The target is a bacterial mannose-6-phosphate isomerase of the cupin superfamily.

Target sequence: MKTNILQKFELFNDHWSPKIIGELNGQQLKLAKVKGDFVWHDHANEDELFLVYKGTLFLDFRDRETVELNPGDFYIVPKGVQHFPRTKNGMEVWLLLLEPASTKHTGEEKTELTVEECEWI

Starting minibinder sequence: NPEARKLNPEEKHLLLMLAMRLNRLAEKKGPAEKAQIEEYIAAARAHPDNPRAALQIAKEALRRFAQ

Structure prediction before any mutation:
């Protein structure tokens, strides 16, 4: 089904809450709106694509120069590579992400630490 | 012990998800609580070579401010 990315971005305003808009070969295409600084992290078992639709995102690394992503730019962070995402001047950035579907977690109790799956839109 | 600082894949995923939840939570709180949550996030960032400390700080922040 034809999907318009801008129309999907208009369905949500929350930050730091990726939304799934499609799935391909076990990979999920997600949209996110982010603002400010994130944390140092890596993904042990998966590569992650960051594509900027609006705004400017910086990716800081320990082992390479900072990457600046403007609208239309993308970067694939290899598995195991520590990175720190931050938005230029704390402004809102619109991201497209491509990554494998999250590993399911089975828990007996719901707690404040329970990891929830991303919303489909 | 350097090995004790490392996170396994599930713990790495948890840190990522908790960091996103804390940022979302901060945006929903009033100015005083937002500032407190941001102090926890800043503290977690200050330990780039100790991701276990970052994870513990994120857990504590969520326990304190999630209702």

All structures and binding effects described here are computed rather than measured, so however plausible, they remain predictions.

## Round 1: R24V

The binder's R24, on helix 1, lies against the target's W16 and S17 and hydrogen-bonds to the W16 backbone. With valine here, the design scores far below the start. No reliable pose emerges, so the new contacts are unknown, but valine has neither the reach nor a side-chain donor for that bond, which may explain the loss. R24 stays.

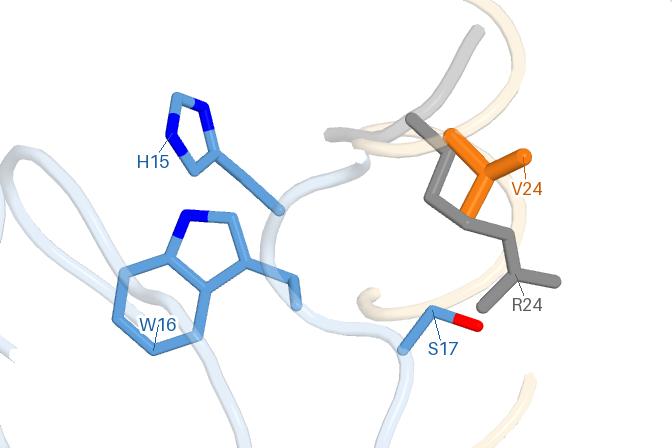
R24V beside the target's H15, W16 and S17, with the old side chain in gray, the new one in orange and target residues in blue. Throughout, dashed lines are the polar contacts of just the one model drawn; a bond that most other predictions lack is treated as absent in the text.

## Round 2: E27N

One turn along helix 1, E27 rests against the target's H15 and forms a hydrogen bond with it. Mutation to asparagine brings a large predicted loss, and again the binder cannot be placed with confidence. The histidine contact probably depends on glutamate's length, its charge or both, and E27 is retained.

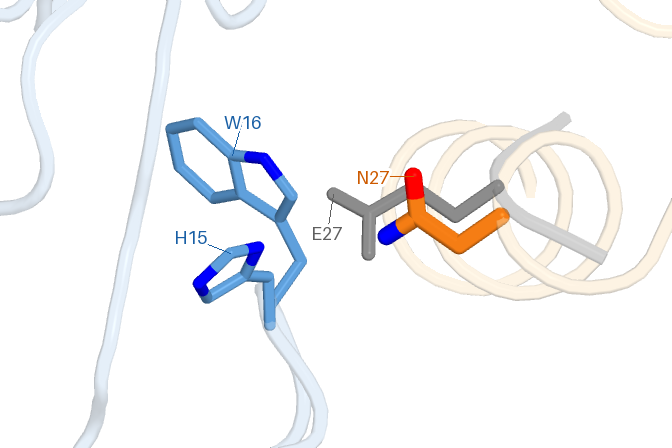
E27N with the target's H15 and W16.

## Round 3: R63H

On helix 3, R63 leans against the target's E112. A histidine in its place scores about level with the start and is not kept. H63 finds no lasting contact. Elsewhere, the binder's R24 gains a salt bridge to target E116, while its M17 leaves target V115 and its R45 loses a salt bridge to target D37. These shifts may cancel or simply matter little.

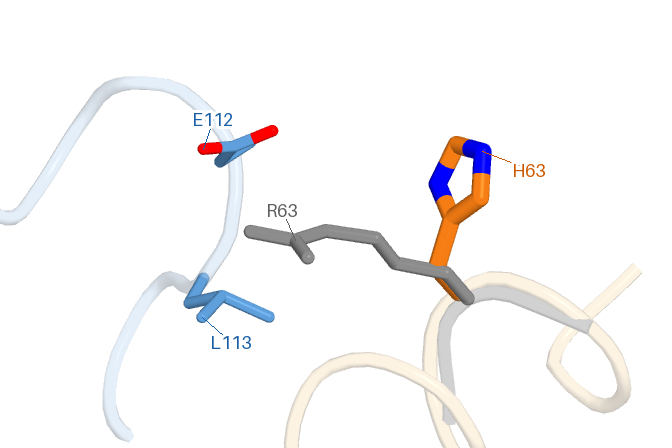
R63H near the target's E112 and L113.

## Round 4: K12Y

K12, early in helix 1, sits against the target's D42 and forms a salt bridge with it. Tyrosine is computed to be neutral, so lysine stays. Y12 touches the target's H41 and hydrogen-bonds to its Q82, while other contacts come and go around the interface. The salt bridge appears replaceable, at least when new interactions stand in for it.

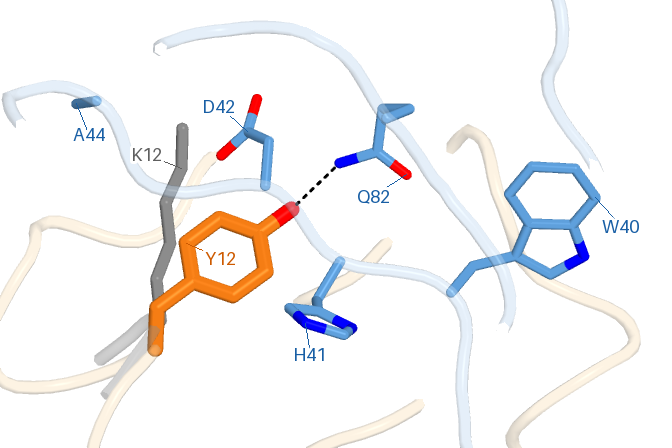
K12Y among the target's W40, H41, D42, A44 and Q82.

## Round 5: M17V

M17 on helix 1 makes a hydrophobic contact with the target's V115. Shortening it to valine leaves the prediction essentially unchanged, and the start remains the best design so far. V17 still reaches V115, suggesting that a small nonpolar group is enough here.

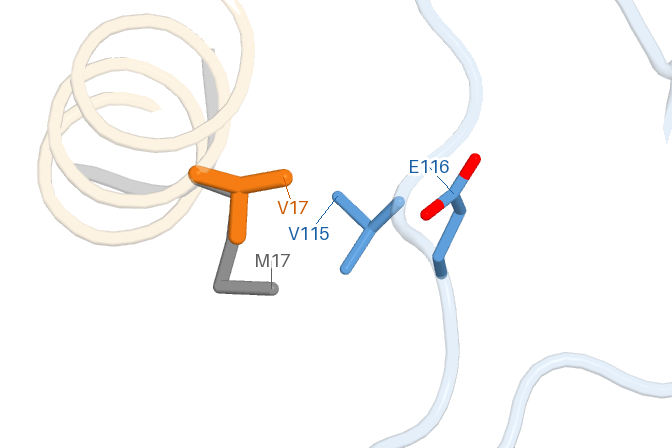
M17V beside the target's V115 and E116.

## Round 6: N23L

N23 on helix 1 holds a polar amide against the target's W16. Replacing it with leucine gives a large predicted gain, making this the best design so far. L23 contacts both W16 and F38 of the target. The likely reason for the gain is that leucine, though similar in size, offers these aromatic residues a nonpolar surface without the cost of stripping water from an amide. A salt bridge also appears between binder E10 and target K104, and the one between binder R45 and target D37 goes.

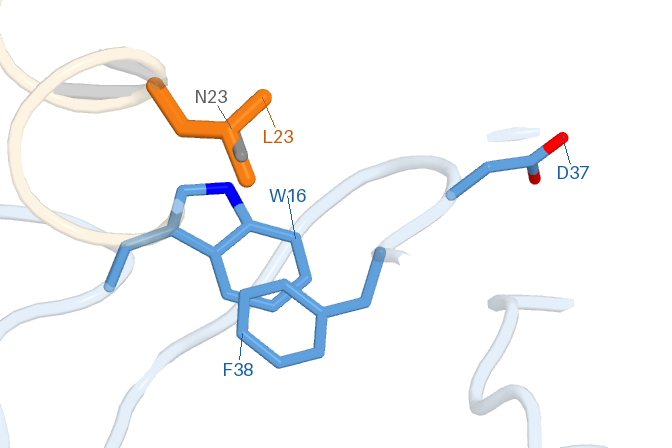
N23L with the target's W16, D37 and F38.

## Round 7: R45Q

With L23 in place, R45 on helix 2 hydrogen-bonds to the target backbone at D37 and F38 and lies against D37 and F84. Glutamine scores about the same and is not carried forward. Q45 touches the target's V39 and bonds to the backbone of W40, while the binder's E10, A19 and R21 lose contacts. A different backbone partner seems able to substitute for the old ones.

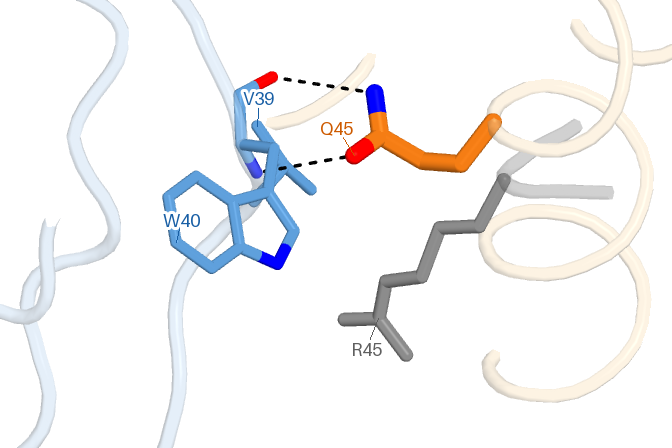
R45Q with the target's V39 and W40, the old binder laid onto the new pose.

## Round 8: L15E

L15 on helix 1 only grazes the target's W40. Glutamate here is computed to be unfavorable, so leucine stays. E15 has no stable partner on the target, and the salt bridge from binder E10 to target K104 disappears. The contacts explain little, though an unpaired charge may be costly beside a hydrophobic part of the interface.

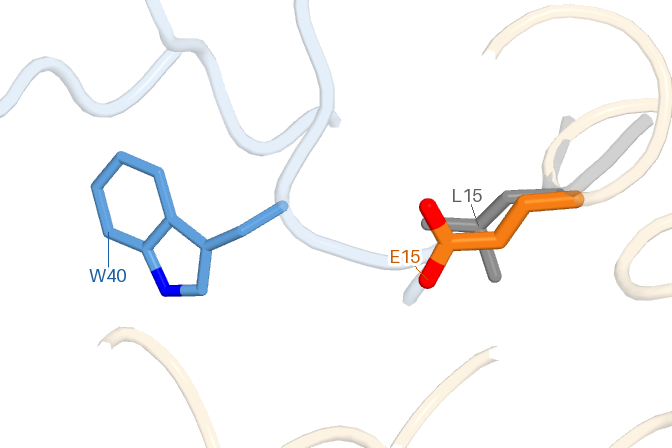
L15E near the target's W40.

## Round 9: R45N

The binder's R45, still bonded to the target backbone at D37 and F38, now becomes asparagine. This variant scores above the best design so far and takes its place. The new side chain hydrogen-bonds to the backbone of the target's F38 and W40 and nestles against V39, W40 and F84. The binder's I41 also comes into contact with target V39, although E10 loses its salt bridge and P48 its backbone bond to target R62. A short amide can both donate and accept hydrogen bonds, which plausibly suits this exposed stretch of main chain.

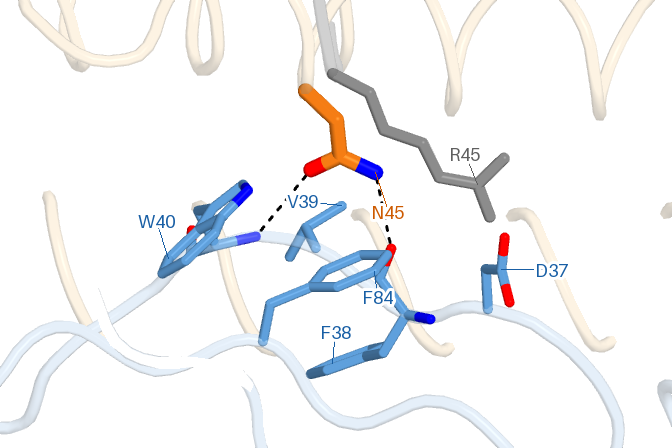
R45N among the target's D37, F38, V39, W40 and F84.

## Round 10: N45M

Methionine replaces the binder's N45, whose amide is bonded to the target backbone at F38 and W40. The result is a predicted loss, and asparagine is retained. M45 touches only the target's V39, and the binder's P9, K12 and A19 give up contacts as well. Arginine, glutamine and asparagine all bond to the backbone from this position, so methionine's lack of such bonds is the likely cause.

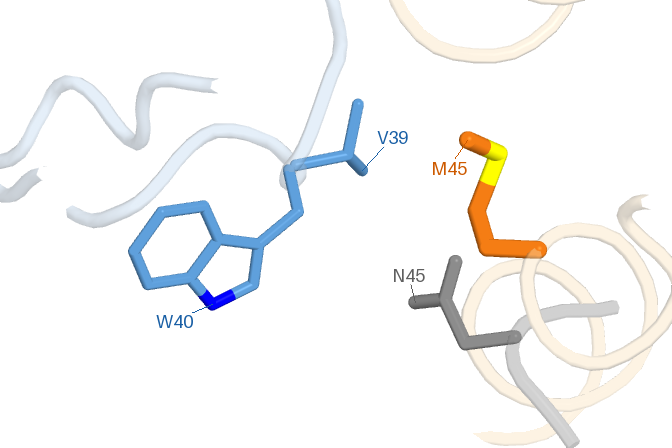
N45M with the target's V39 and W40, the old binder superimposed on the new pose.

## Round 11: I41T

I41 on helix 2 now rests on the target's V39. Mutating it to threonine produces neither a predicted gain nor a loss, and isoleucine stays. T41 makes no persistent contact with the target, which suggests that this hydrophobic contact contributes little.

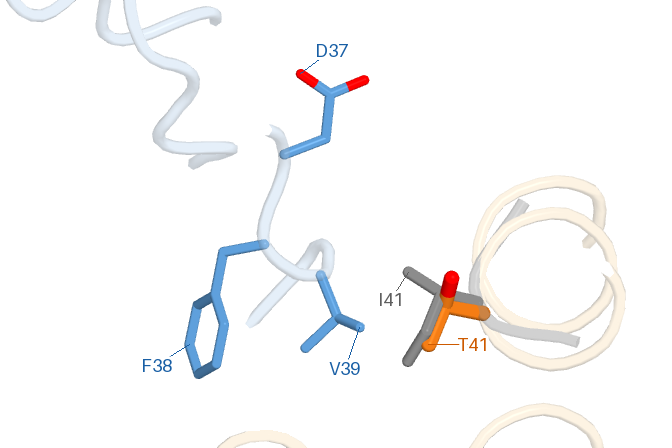
I41T near the target's D37, F38 and V39.

## Round 12: L16V

L16 on helix 1 sits against the target's F38 and H41. Valine is computed to be favorable and joins L23 and N45 in the best design so far. V16 touches the same residues, so the contacts do not explain the gain. Perhaps the smaller side chain fits this spot with less crowding.

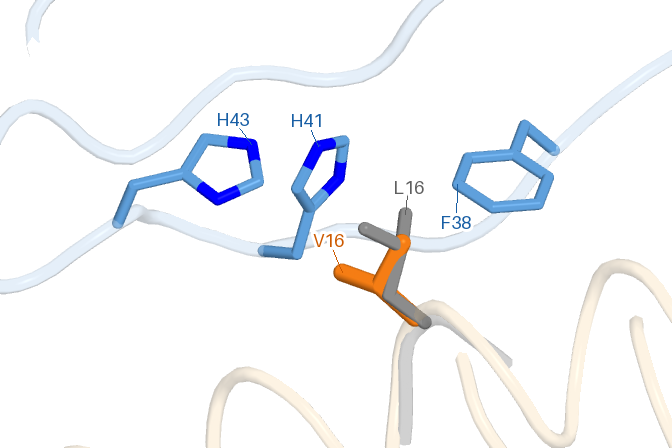
L16V beside the target's F38, H41 and H43.

## Round 13: L14A

L14 on helix 1 just brushes the target's L113 and V115. Trimmed to alanine, it scores level with the best design so far, and the mutation is dropped. A14 still skims L113, while binder R21 loses its bond to the target's E112 backbone and binder L62 loses touch with L113. The bulk of L14 appears to add little.

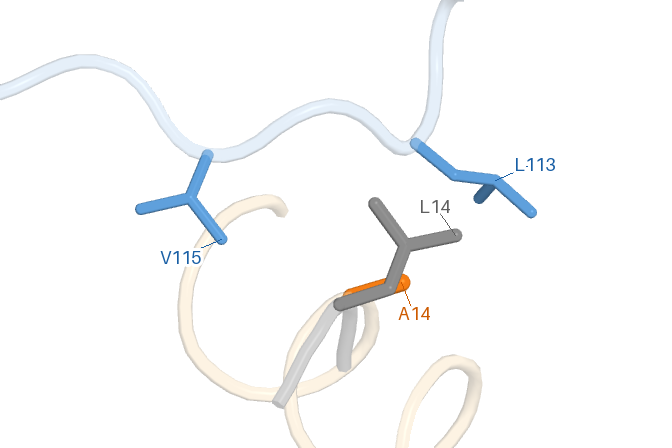
L14A with the target's L113 and V115.

## Round 14: I41N

The binder's I41, in contact with target V39, is changed to asparagine. The computed effect is neutral, so I41 remains. N41 hydrogen-bonds to the target backbone at D37 and F38, and the binder's P48 and R63 pick up contacts. The new bonds may only repay the cost of taking these polar groups out of water. With threonine also tolerated, the position looks permissive.

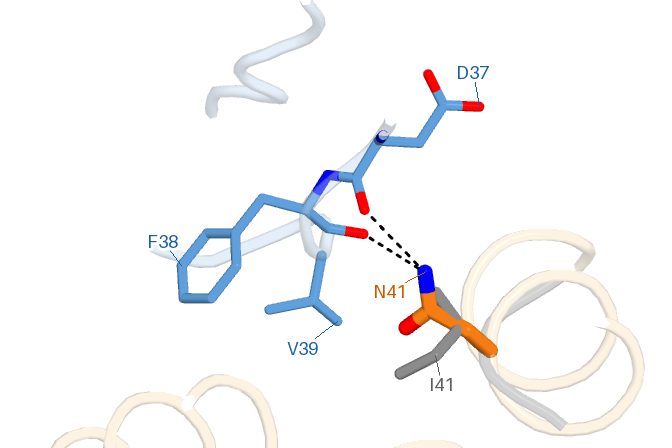
I41N beside the target's D37, F38 and V39.

## Round 15: L15F

The binder's L15 now lies just within reach of the target's V39 and W40. Phenylalanine makes no appreciable difference to the prediction and is not kept. The ring does make firmer contact with V39. Taken with L15E, this suggests that the position prefers a nonpolar residue to an acid but gains nothing from extra bulk.

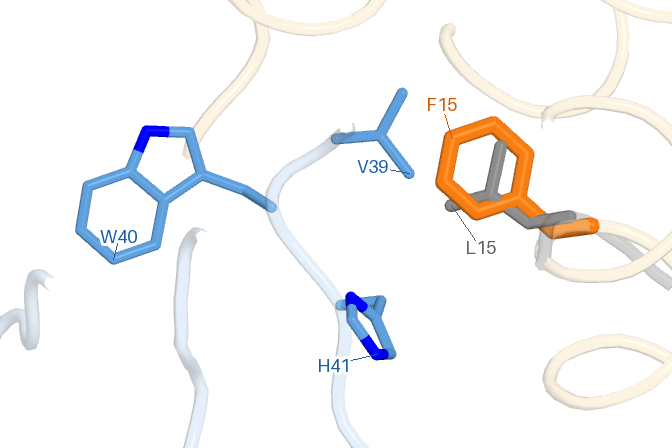
L15F with the target's V39, W40 and H41.

## Round 16: R63K

In the best design so far, R63 on helix 3 makes only glancing contact with the target's E112 and L113. Lysine scores about the same, and arginine stays. K63 settles on no target residue, and binder L62 parts from target L113. As with histidine, the result fits a peripheral position that contributes little.

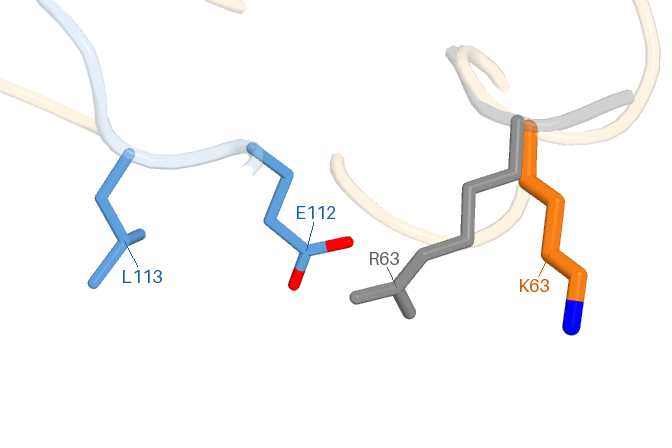
R63K near the target's E112 and L113.

## Round 17: L18K

L18 on helix 1 meets the target's L113. Swapping it for lysine is computed to be neutral, and the mutation is not carried forward. K18 forms a salt bridge with target E112. The binder's L14 now contacts L113, while its L62 loses that contact and its R21 loses the bond to the E112 backbone. This looks like an even trade at a site where a charge can find a partner.

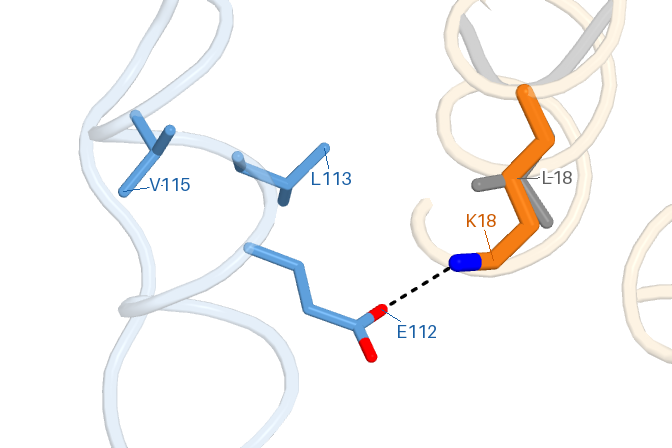
L18K among the target's E112, L113 and V115.

## Round 18: M17F

The binder's M17, still against target V115, becomes phenylalanine. The variant scores on a par with the best design so far, so methionine stays. F17 spreads across the target's T114, V115 and E116, while binder L62 loses target L113. Since valine, methionine and phenylalanine fare alike, covering more of this loop seems to offer no net benefit.

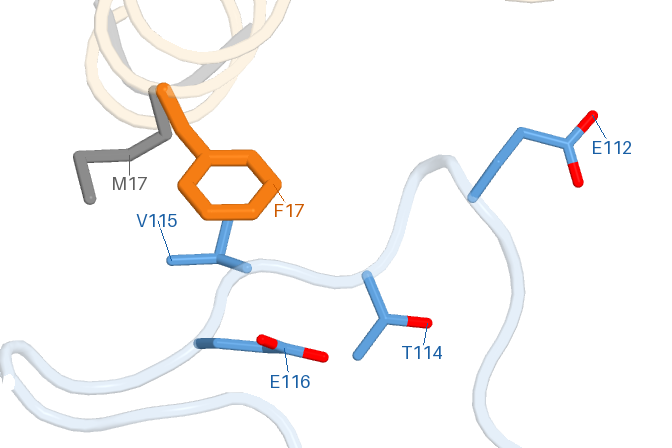
M17F with the target's E112, T114, V115 and E116.

## Round 19: L23M

The binder's L23 lies against the target's W16 and F38. Methionine brings no predicted change, and leucine is retained. M23 touches the same aromatic pair, supporting the idea that the advantage over asparagine comes from hydrophobic contact with both residues more than from leucine's exact shape.

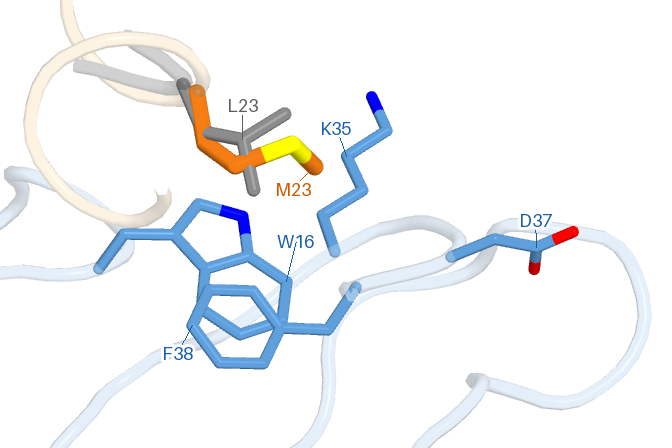
L23M beside the target's W16, K35, D37 and F38.

## What the target wants from a binder

The best design overall is the one from round 12. It carries N23L, R45N and L16V and scores far above the start, with a confidently predicted interface.

Final sequence: NPEARKLNPEEKHLLVMLAMRLLRLAEKKGPAEKAQIEEYIAAANAHPDNPRAALQIAKEALRRFAQ

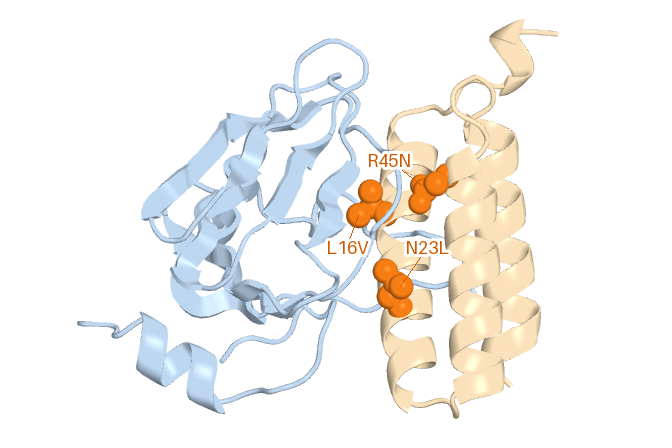
The whole final complex, with the target in pale blue, the binder in pale orange and the side chains that differ from the start as orange spheres.

The predictions favor a helix 1 that presents a nonpolar face to the target's W16 and F38. Binder position 23 does best with a hydrophobic side chain that reaches both, whether leucine or methionine, and position 16 does better with valine than with leucine. The binder's A19 and M20 complete this face in the model, though neither is tested by mutation.

Around that patch, the predictions favor well-placed polar groups. The binder's R24 bonds to the backbone of target W16, and its E27 to target H15. On helix 2, position 45 prefers a side chain that hydrogen-bonds to the target backbone around F38 and W40, with asparagine the best of those tried.

Binder positions 12, 14, 17, 18, 41 and 63 tolerate the mutations tried, and new contacts there bring no predicted gain. The changes to avoid are those that give up the long, charged side chains at 24 and 27, as valine and asparagine do, remove the backbone bonding at 45, or put an unpaired acid at 15.